# Editing a nanobody against a Ferrovum transcriptional regulator

The nanobody covered the N-terminal helix of a transcriptional regulator from Ferrovum, along with a neighboring loop and part of the C-terminal tail. All structures and binding effects described here were computed, not measured.

Target sequence: MKPILLAYLRTLSVSQKDELAHACNTSIGYIRKACSKGQLLSPERCVLIEQISQGVVTRKDLRPDDWHLIWPEKKQDWSMPLTQGSTN

Starting nanobody: QVQLVESGGGLVQPGGSLRLSCAASGFSISNYLMNWYRQVPGQGLEWVTSIDDEGDTFYADSVKGRFTVSRDNPKSTVSLQMNSLKPEDTGVYYCMALLIGGFGKRHWGQGTQVTVSS

Folding the sequences together gives this model.
Amino acid sequence: MKPILLAYLRTLSVSQKDELAHACNTSIGYIRKACSKGQLLSPERCVLIEQISQGVVTRKDLRPDDWHLIWPEKKQDWSMPLTQGSTN
Amino acid sequence: QVQLVESGGGLVQPGGSLRLSCAASGFSISNYLMNWYRQVPGQGLEWVTSIDDEGDTFYADSVKGRFTVSRDNPKSTVSLQMNSLKPEDTGVYYCMALLIGGFGKRHWGQGTQVTVSS
Repeated sequence: MKPILLAYLRTLSVSQKDELAHACNTSIGYIRKACSKGQLLSPERCVLIEQISQGVVTRKDLRPDDWHLIWPEKKQDWSMPLTQGSTN
Repeated sequence: QVQLVESGGGLVQPGGSLRLSCAASGFSISNYLMNWYRQVPGQGLEWVTSIDDEGDTFYADSVKGRFTVSRDNPKSTVSLQMNSLKPEDTGVYYCMALLIGGFGKRHWGQGTQVTVSS
């Protein structure tokens, strides 16, 4: 199974991958291994990845089974449709 | 000007098939990760599938084995073949182009409605 995080990483250069891992206080190897083994990333790392990716990879994507228990306030954020005026 | 336009949506019965198309204009998709998302009623935006510049594909668990994404860079199009459709596949399907090396730069289409209902 290839989660969206692996797809997103395909858009990053080597230096961008290293920056992402560093910001998350880990290595790119750990992130790839977690995806391969189906291991969950910590809630803090999920938030950081969402922020760094500018929402391409969300905390819901990273923790699909329990995001609502960790961040119950976020349930409303996904009710708004995307519009043409939201991005470049 | 940059545009993505989705087409091919419609009303289909459970077990049916649809083929969505996403046509890009004003830019080359060759340097983009191409993505399909869907807006499910009462829920947020959900990632469905991606296809990278080398043709590698990525699928959400909920659609794996039923959906097939493909790209045609010379025609600047991406397609989503949806088979064995279920009512939970109902939603507005959006194409999104994510620039490789672009620090999150992306383009969204306006969406096409898919309704799976008996």

Numbering runs sequentially along each chain rather than by an antibody scheme. The target's helix offered Pro3, Ile4, Leu6, Ala7, Tyr8 and Thr11 for packing and Arg10 for salt bridges, while its loop exposed the backbone of Gln54 and Val56. Each round edited the template, meaning the best design so far, beginning with this nanobody.

## Round 1: glutamine in place of Leu33, phenylalanine in place of Leu98

The predicted change in binding was a large decrease. Leu33 in CDR1 had rested on target Ala7 and Thr11, and Leu98 in CDR3 on target Tyr8, Thr11 and Val56. The variant could not be placed reliably. Either added polarity or added bulk may have disturbed this largely nonpolar patch.

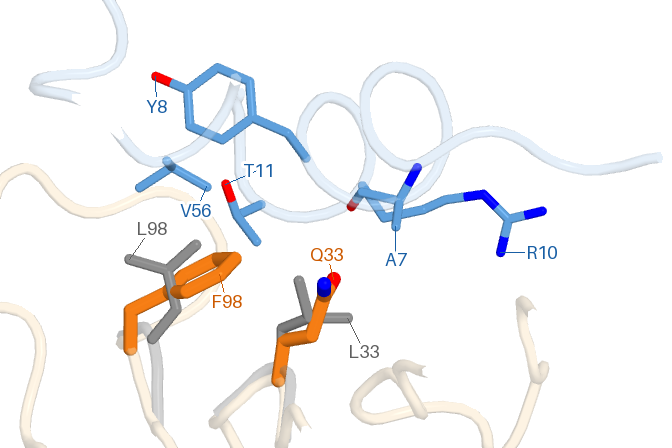
Gln33 and Phe98 are overlaid on the template's pose near target Ala7, Tyr8, Thr11 and Val56, with old side chains gray, new ones orange and target residues blue. Throughout, dashed lines are the polar contacts of just the one model drawn; the description keeps to bonds found in a majority of the models.

## Round 2: leucine in place of Ile100

The computed verdict on binding was unfavorable. Ile100 in CDR3 had lain against target Thr11, and with leucine the pose became uncertain. The two side chains differ only in branching, and the contacts did not explain the loss.

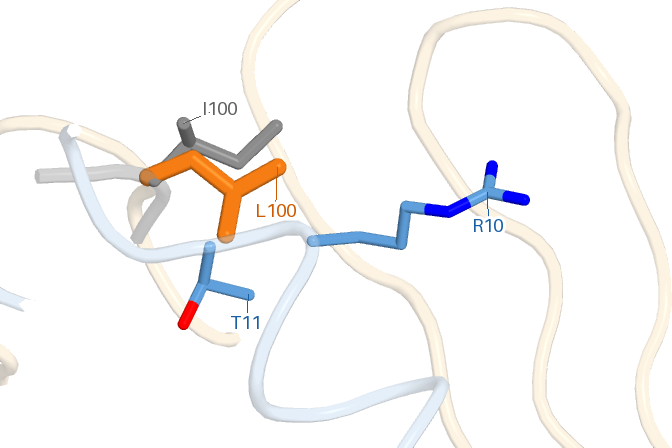
Leucine in place of Ile100 is overlaid on the template's pose beside target Arg10 and Thr11.

## Round 3: leucine in place of both Phe58 and Gly104

These edits seemed to hurt predicted binding badly. Phe58 in CDR2 had covered target Leu6, Ala7 and Arg10, whereas Gly104 in CDR3 only grazed target Gln54. No dependable pose emerged. Losing either the broad ring or glycine's flexibility could have been responsible.

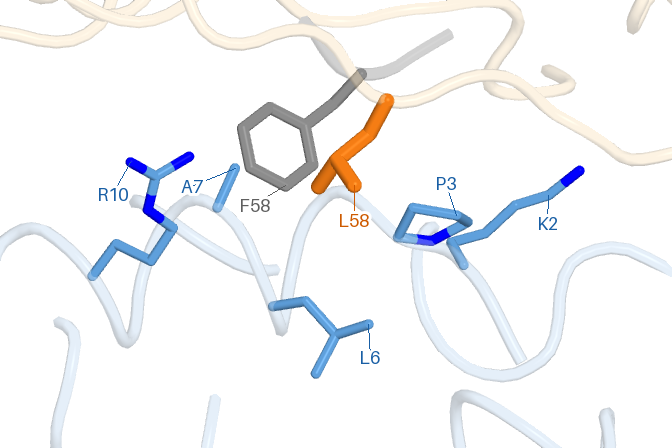
Leucine in place of Phe58 appears with target Pro3, Leu6, Ala7 and Arg10.

## Round 4: glutamine in place of Asp56, tyrosine in place of Phe103

This form was predicted to grip the target far less tightly. Asp56 in CDR2 had formed a salt bridge with target Arg10. Phe103 in CDR3 had leaned on target Gln16 and hydrogen-bonded through its backbone to target Gln54. The edits removed a charge and added a hydroxyl, but their effects could not be separated, and the new pose was unreliable.

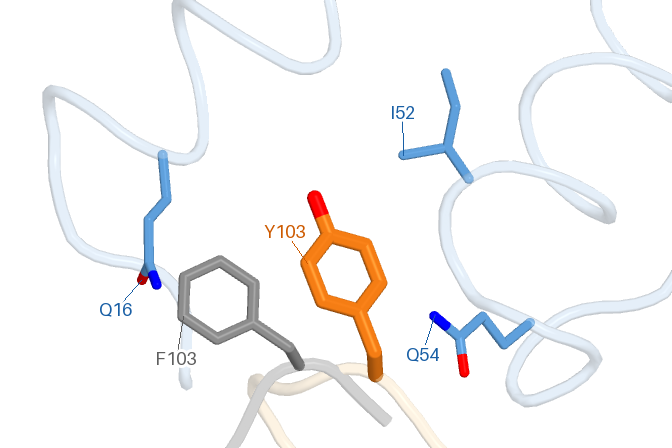
Tyrosine in place of Phe103 appears with target Gln16, Ile52 and Gln54.

## Round 5: tyrosine in place of Thr57

Predicted binding decreased. Thr57 in CDR2 had no lasting contact with the target, and the variant had no clear pose, so the contacts offered no explanation.

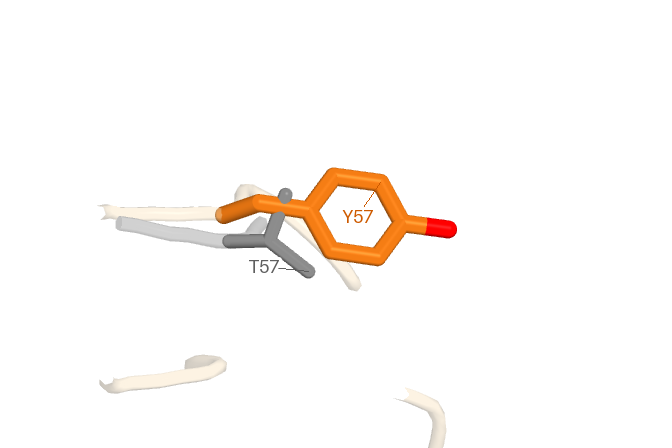
Tyrosine in place of Thr57 is shown with no target residue close enough to draw.

## Round 6: lysine in place of Thr57, tyrosine in place of Phe103

For this pair, the modelled verdict was unfavorable. Of the original residues, only Phe103 had steadily engaged the target, at Gln16 and Gln54, and the new contacts could not be established. Tyr103 had now appeared in two losing designs, though never as the sole edit.

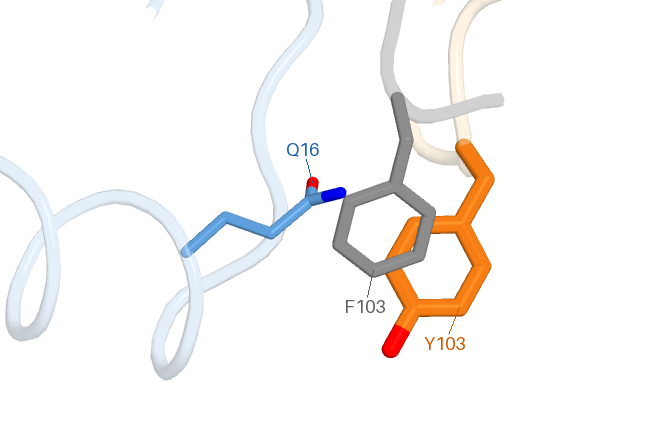
Tyrosine in place of Phe103 appears beside target Gln16.

## Round 7: tyrosine in place of Phe58, lysine in place of Arg106

These edits seemed to do little to predicted binding, and neither was carried forward. Tyr58 stayed on target Leu6 and Ala7 but exchanged Arg10 for Lys2. In CDR3, Lys106 kept arginine's hydrogen bond to the backbone of target Gln54 while losing target Val56 and Thr87.

Binder Asp56 switched its salt bridge to target Lys2, binder Asp53 and Glu54 paired with target Arg10, and binder Phe103 lost its bond to target Gln54. Gains and losses may have roughly cancelled.

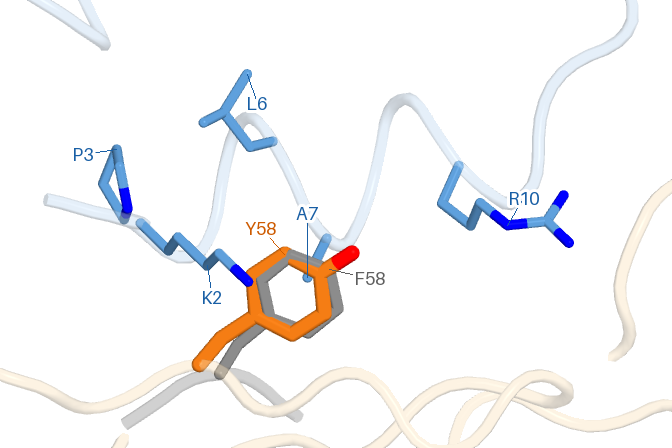
Tyrosine in place of Phe58 appears with target Lys2, Leu6, Ala7 and Arg10.

## Round 8: leucine in place of Gly101

The leucine form was expected to hold the target much less tightly. Gly101 in CDR3 had made a backbone-to-backbone hydrogen bond with target Thr11, and the variant found no convincing pose. So close an approach probably left little room for a side chain, or needed glycine's unusual backbone angles.

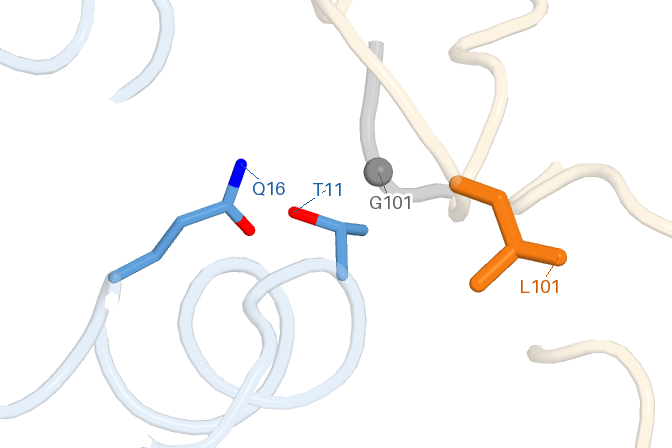
Leucine in place of Gly101 is overlaid on the template's pose near target Thr11 and Gln16.

## Round 9: tyrosine in place of Arg106

The computed effect was a decrease in binding. Arg106 had hydrogen-bonded to target Gln54 and Thr87 and lain against target Val56. Tyrosine's contacts were uncertain, but a rigid ring plausibly suited this loop less well than a long, flexible hydrogen-bond donor.

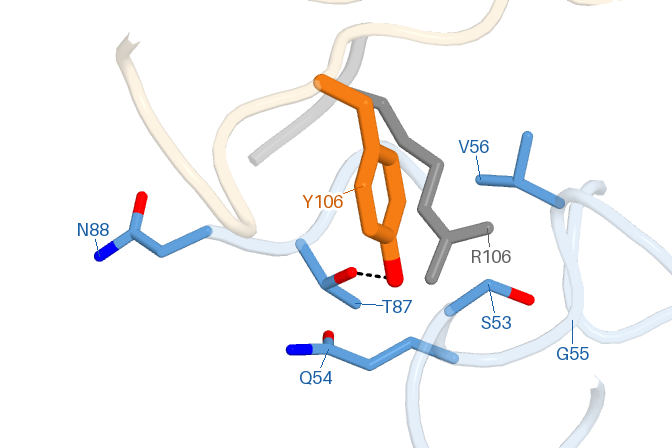
Tyrosine in place of Arg106 appears with target Gln54, Val56 and Thr87.

## Round 10: arginine in place of Glu54, leucine in place of Gly55

The predicted verdict on binding was favorable, and this variant became the template. Neither CDR2 position made steady contact with the target before or after. An indirect effect on loop shape was possible, but the contacts did not account for the gain.

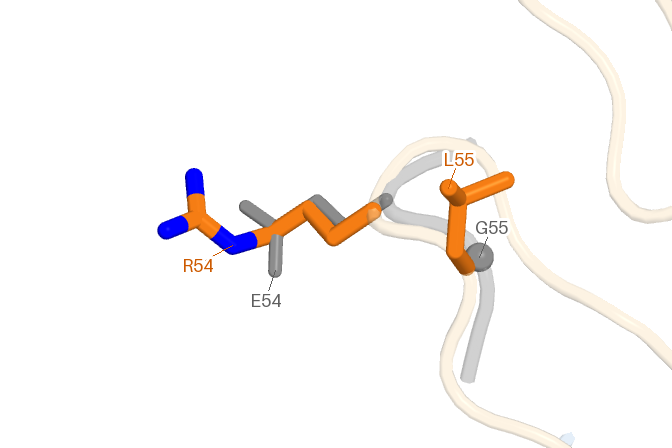
Arginine in place of Glu54 and leucine in place of Gly55 are shown with no target residue near enough to draw.

## Round 11: arginine in place of Ser50, leucine in place of Phe58

The pair appeared to hurt modelled binding severely. Ser50 in CDR2 had just brushed target Ile4 and Ala7, near the contacts of Phe58 with target Leu6, Ala7 and Arg10. No trustworthy pose remained. A large charged residue may have crowded this nonpolar surface, although removing the ring again accompanied a large loss.

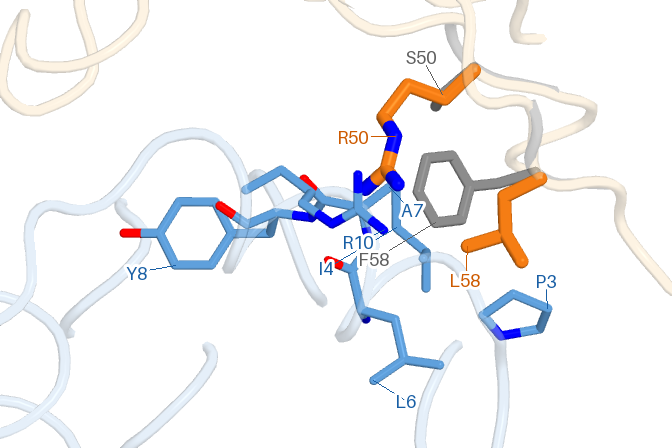
The new Arg50 and Leu58 are overlaid on the template's pose near target Ile4, Leu6, Ala7 and Arg10.

## Round 12: leucine in place of Asp56, lysine in place of Ile100

This form was predicted to grip more tightly and became the template. Leu56 still lay against target Arg10, without the salt bridge, and Lys100 kept the contact with target Thr11. Elsewhere, binder Tyr37 lost its hydrogen bond to target Val56, and binder Leu98 and Arg106 lost packing against target Thr11 and Gln54, respectively. These losses left the gain unexplained, but the Asp56 salt bridge appeared dispensable.

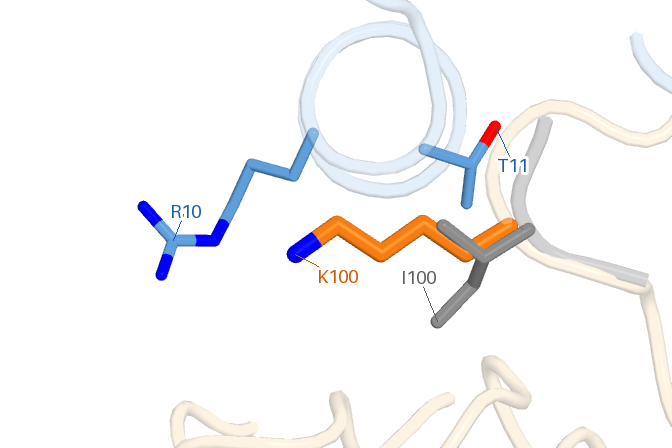
Lysine in place of Ile100 appears with target Arg10 and Thr11.

## Round 13: isoleucine in place of Leu33

Computed binding fell sharply. Leucine had touched target Ala7 and Thr11, whereas isoleucine touched Arg10 and Thr11. Binder Lys100 left target Thr11, though binder Leu98 regained it and binder Phe103 reached target Leu12 and Ile52. Branching nearer the backbone may have spoiled a close fit over the small alanine.

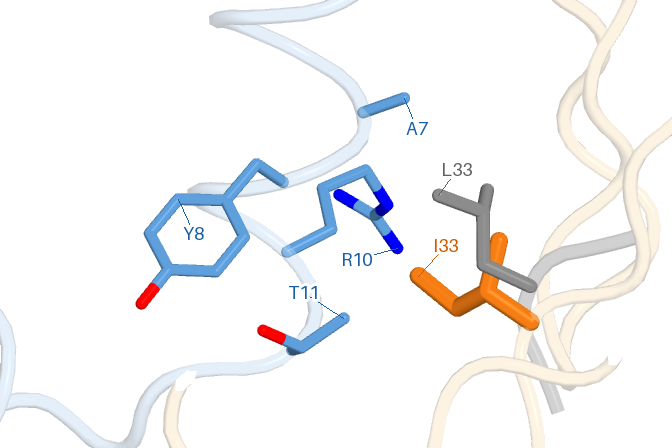
Isoleucine in place of Leu33 appears with target Ala7, Tyr8, Arg10 and Thr11.

## Round 14: tryptophan in place of Leu98, leucine in place of Gly101

Here the modelled verdict was strongly unfavorable. In the template, Leu98 had met target Val56 and Gly101 had bonded to the backbone of target Thr11. The variant's placement was unresolved. Leu101 alone had already been damaging, so the result said little about tryptophan.

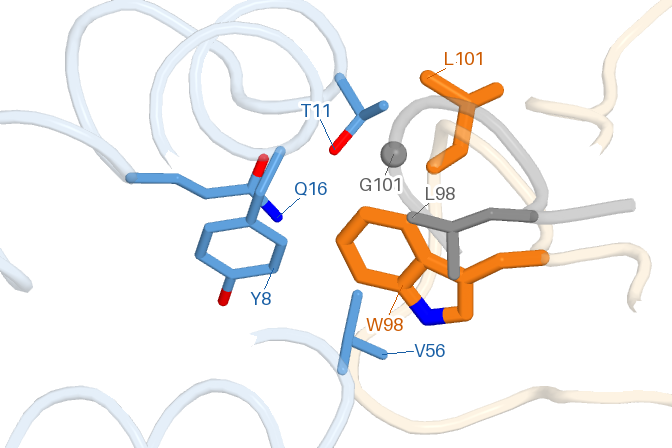
The new Trp98 and Leu101 appear with target Tyr8, Thr11, Gln16 and Val56.

## Round 15: tyrosine in place of Arg106

On the newer template, this edit seemed to hurt predicted binding greatly. Tyrosine rested against target Gln54 but lost arginine's hydrogen bond to that backbone and its contact with target Val56. Binder Phe103 also lost its bond to target Gln54. Binder Tyr37 and Met96 gained contacts with target Val56, and binder Leu98 with target Thr11, apparently without compensating.

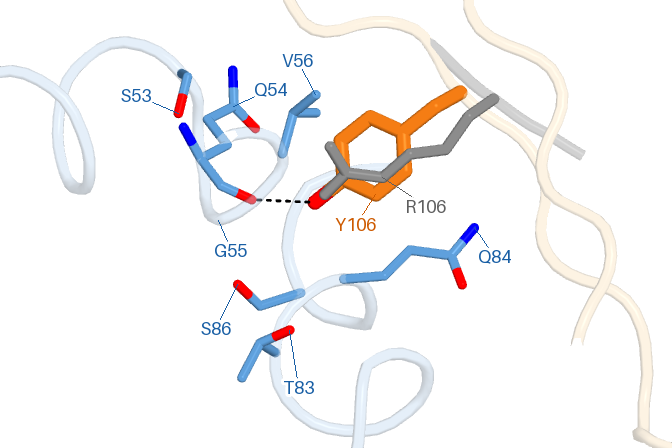
Tyrosine in place of Arg106 appears with target Ser53, Gln54, Gly55 and Val56.

## Round 16: tyrosine in place of Lys100

The tyrosine form was expected to hold the target more tightly and became the template. Like lysine, Tyr100 lay on target Thr11. Binder Leu98 regained that threonine, while binder Phe103 reached target Leu12 and moved its backbone hydrogen bond from target Gln54 to Tyr8. The ring may have helped seat CDR3 along the helix.

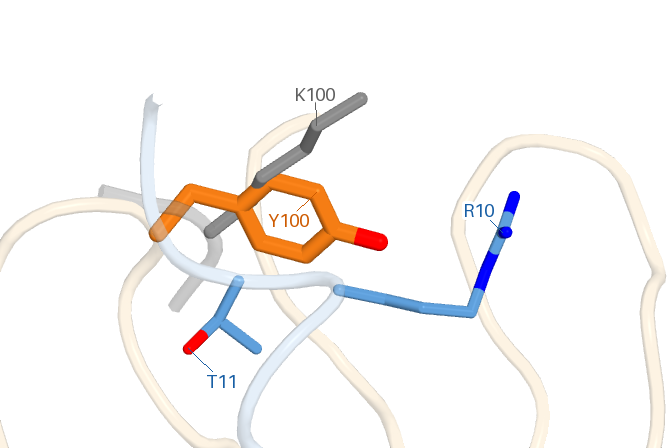
Tyrosine in place of Lys100 appears with target Arg10 and Thr11.

## Round 17: lysine in place of Leu33

The predicted result was a large drop in binding. Leucine's fit over target Ala7 and Thr11 gave way to an uncertain pose. Burying a charge there was probably costly, and the earlier isoleucine result suggested that shape mattered too.

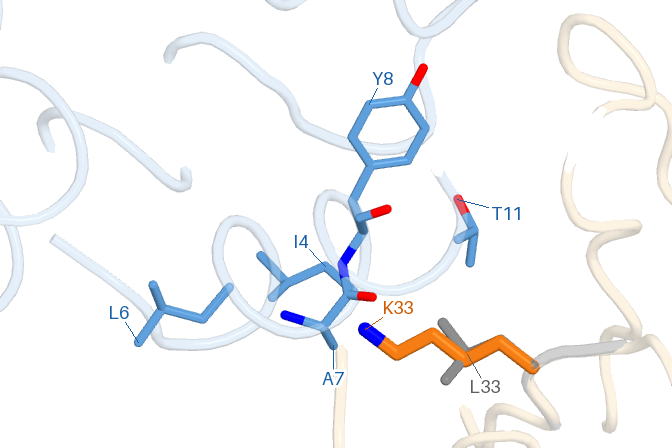
Lysine in place of Leu33 is overlaid on the template's pose near target Ala7, Tyr8 and Thr11.

## Round 18: tyrosine in place of Phe58, threonine in place of Gly102

The computed verdict was favorable, and both edits were kept. Tyr58 retained target Leu6 and Ala7 and exchanged Arg10 for Pro3. Thr102 in CDR3 skimmed target Gln16 and Gln54, where glycine had skimmed only the latter.

Target Arg10 lost binder Leu56 but gained a salt bridge with binder Asp53. Binder Phe103 and Trp108 reached target Glu19 and Leu82, respectively. This wider contact may have helped, though neither edit could be credited alone.

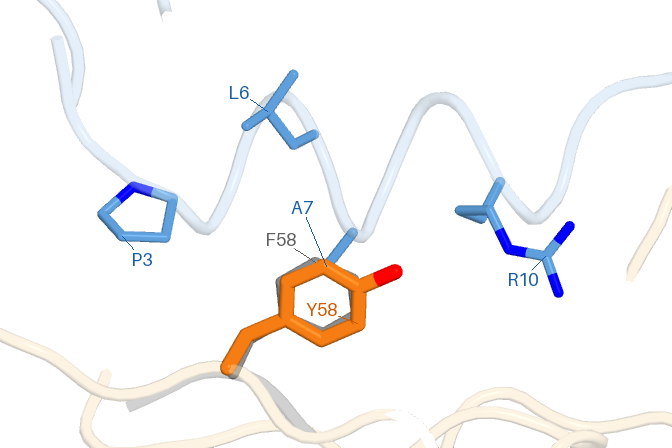
Tyrosine in place of Phe58 appears with target Pro3, Leu6, Ala7 and Arg10.

## The final design

The round 18 design was the best overall, with a confidently modelled interface and far better predicted binding than the start. It carried Arg54, Leu55, Leu56, Tyr58, Tyr100 and Thr102.

Final sequence: QVQLVESGGGLVQPGGSLRLSCAASGFSISNYLMNWYRQVPGQGLEWVTSIDDRLLTYYADSVKGRFTVSRDNPKSTVSLQMNSLKPEDTGVYYCMALLYGTFGKRHWGQGTQVTVSS

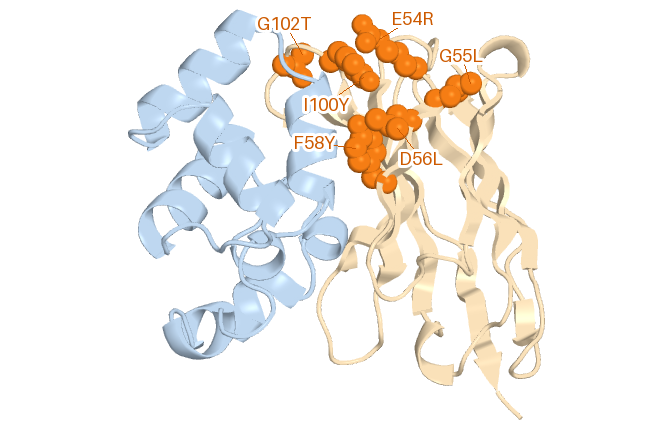
The whole final complex shows the target in pale blue, the binder in pale orange and side chains that differ from the start as orange spheres.

## What this target wants from a binder

Along the target's first helix, the predictions favored close nonpolar packing: leucine at binder position 33 over Ala7 and Thr11, and an aromatic ring at 58 over Leu6 and Ala7. Around target Thr11 they favored binder Leu98, Tyr100 and Gly101, with Phe103 extending onto target Leu12, Gln16, Glu19 and Ile52. The evidence for positions 58, 98 and 103 came only from paired edits.

For polar contacts, the predictions favored a long donor such as binder Arg106 at the backbone of target Gln54. Binder Asp52 and Asp53 paired with target Arg10, so position 56 did not need an acid. Binder Arg54 ended near that same positive charge, a possible repulsion never tested alone. The unedited framework also contributed, with Trp47 on target Pro3 and Ile4, and Gln39, Leu45, Tyr94 and Trp108 along target Met80 to Leu82.

The predictions argued most directly against replacing binder Leu33, even with isoleucine, and against leucine at 100 or 101 and tyrosine at 57 or 106. Less conclusively, they disfavored leucine at 58, bulky rings at 98, tyrosine at 103 and arginine at 50.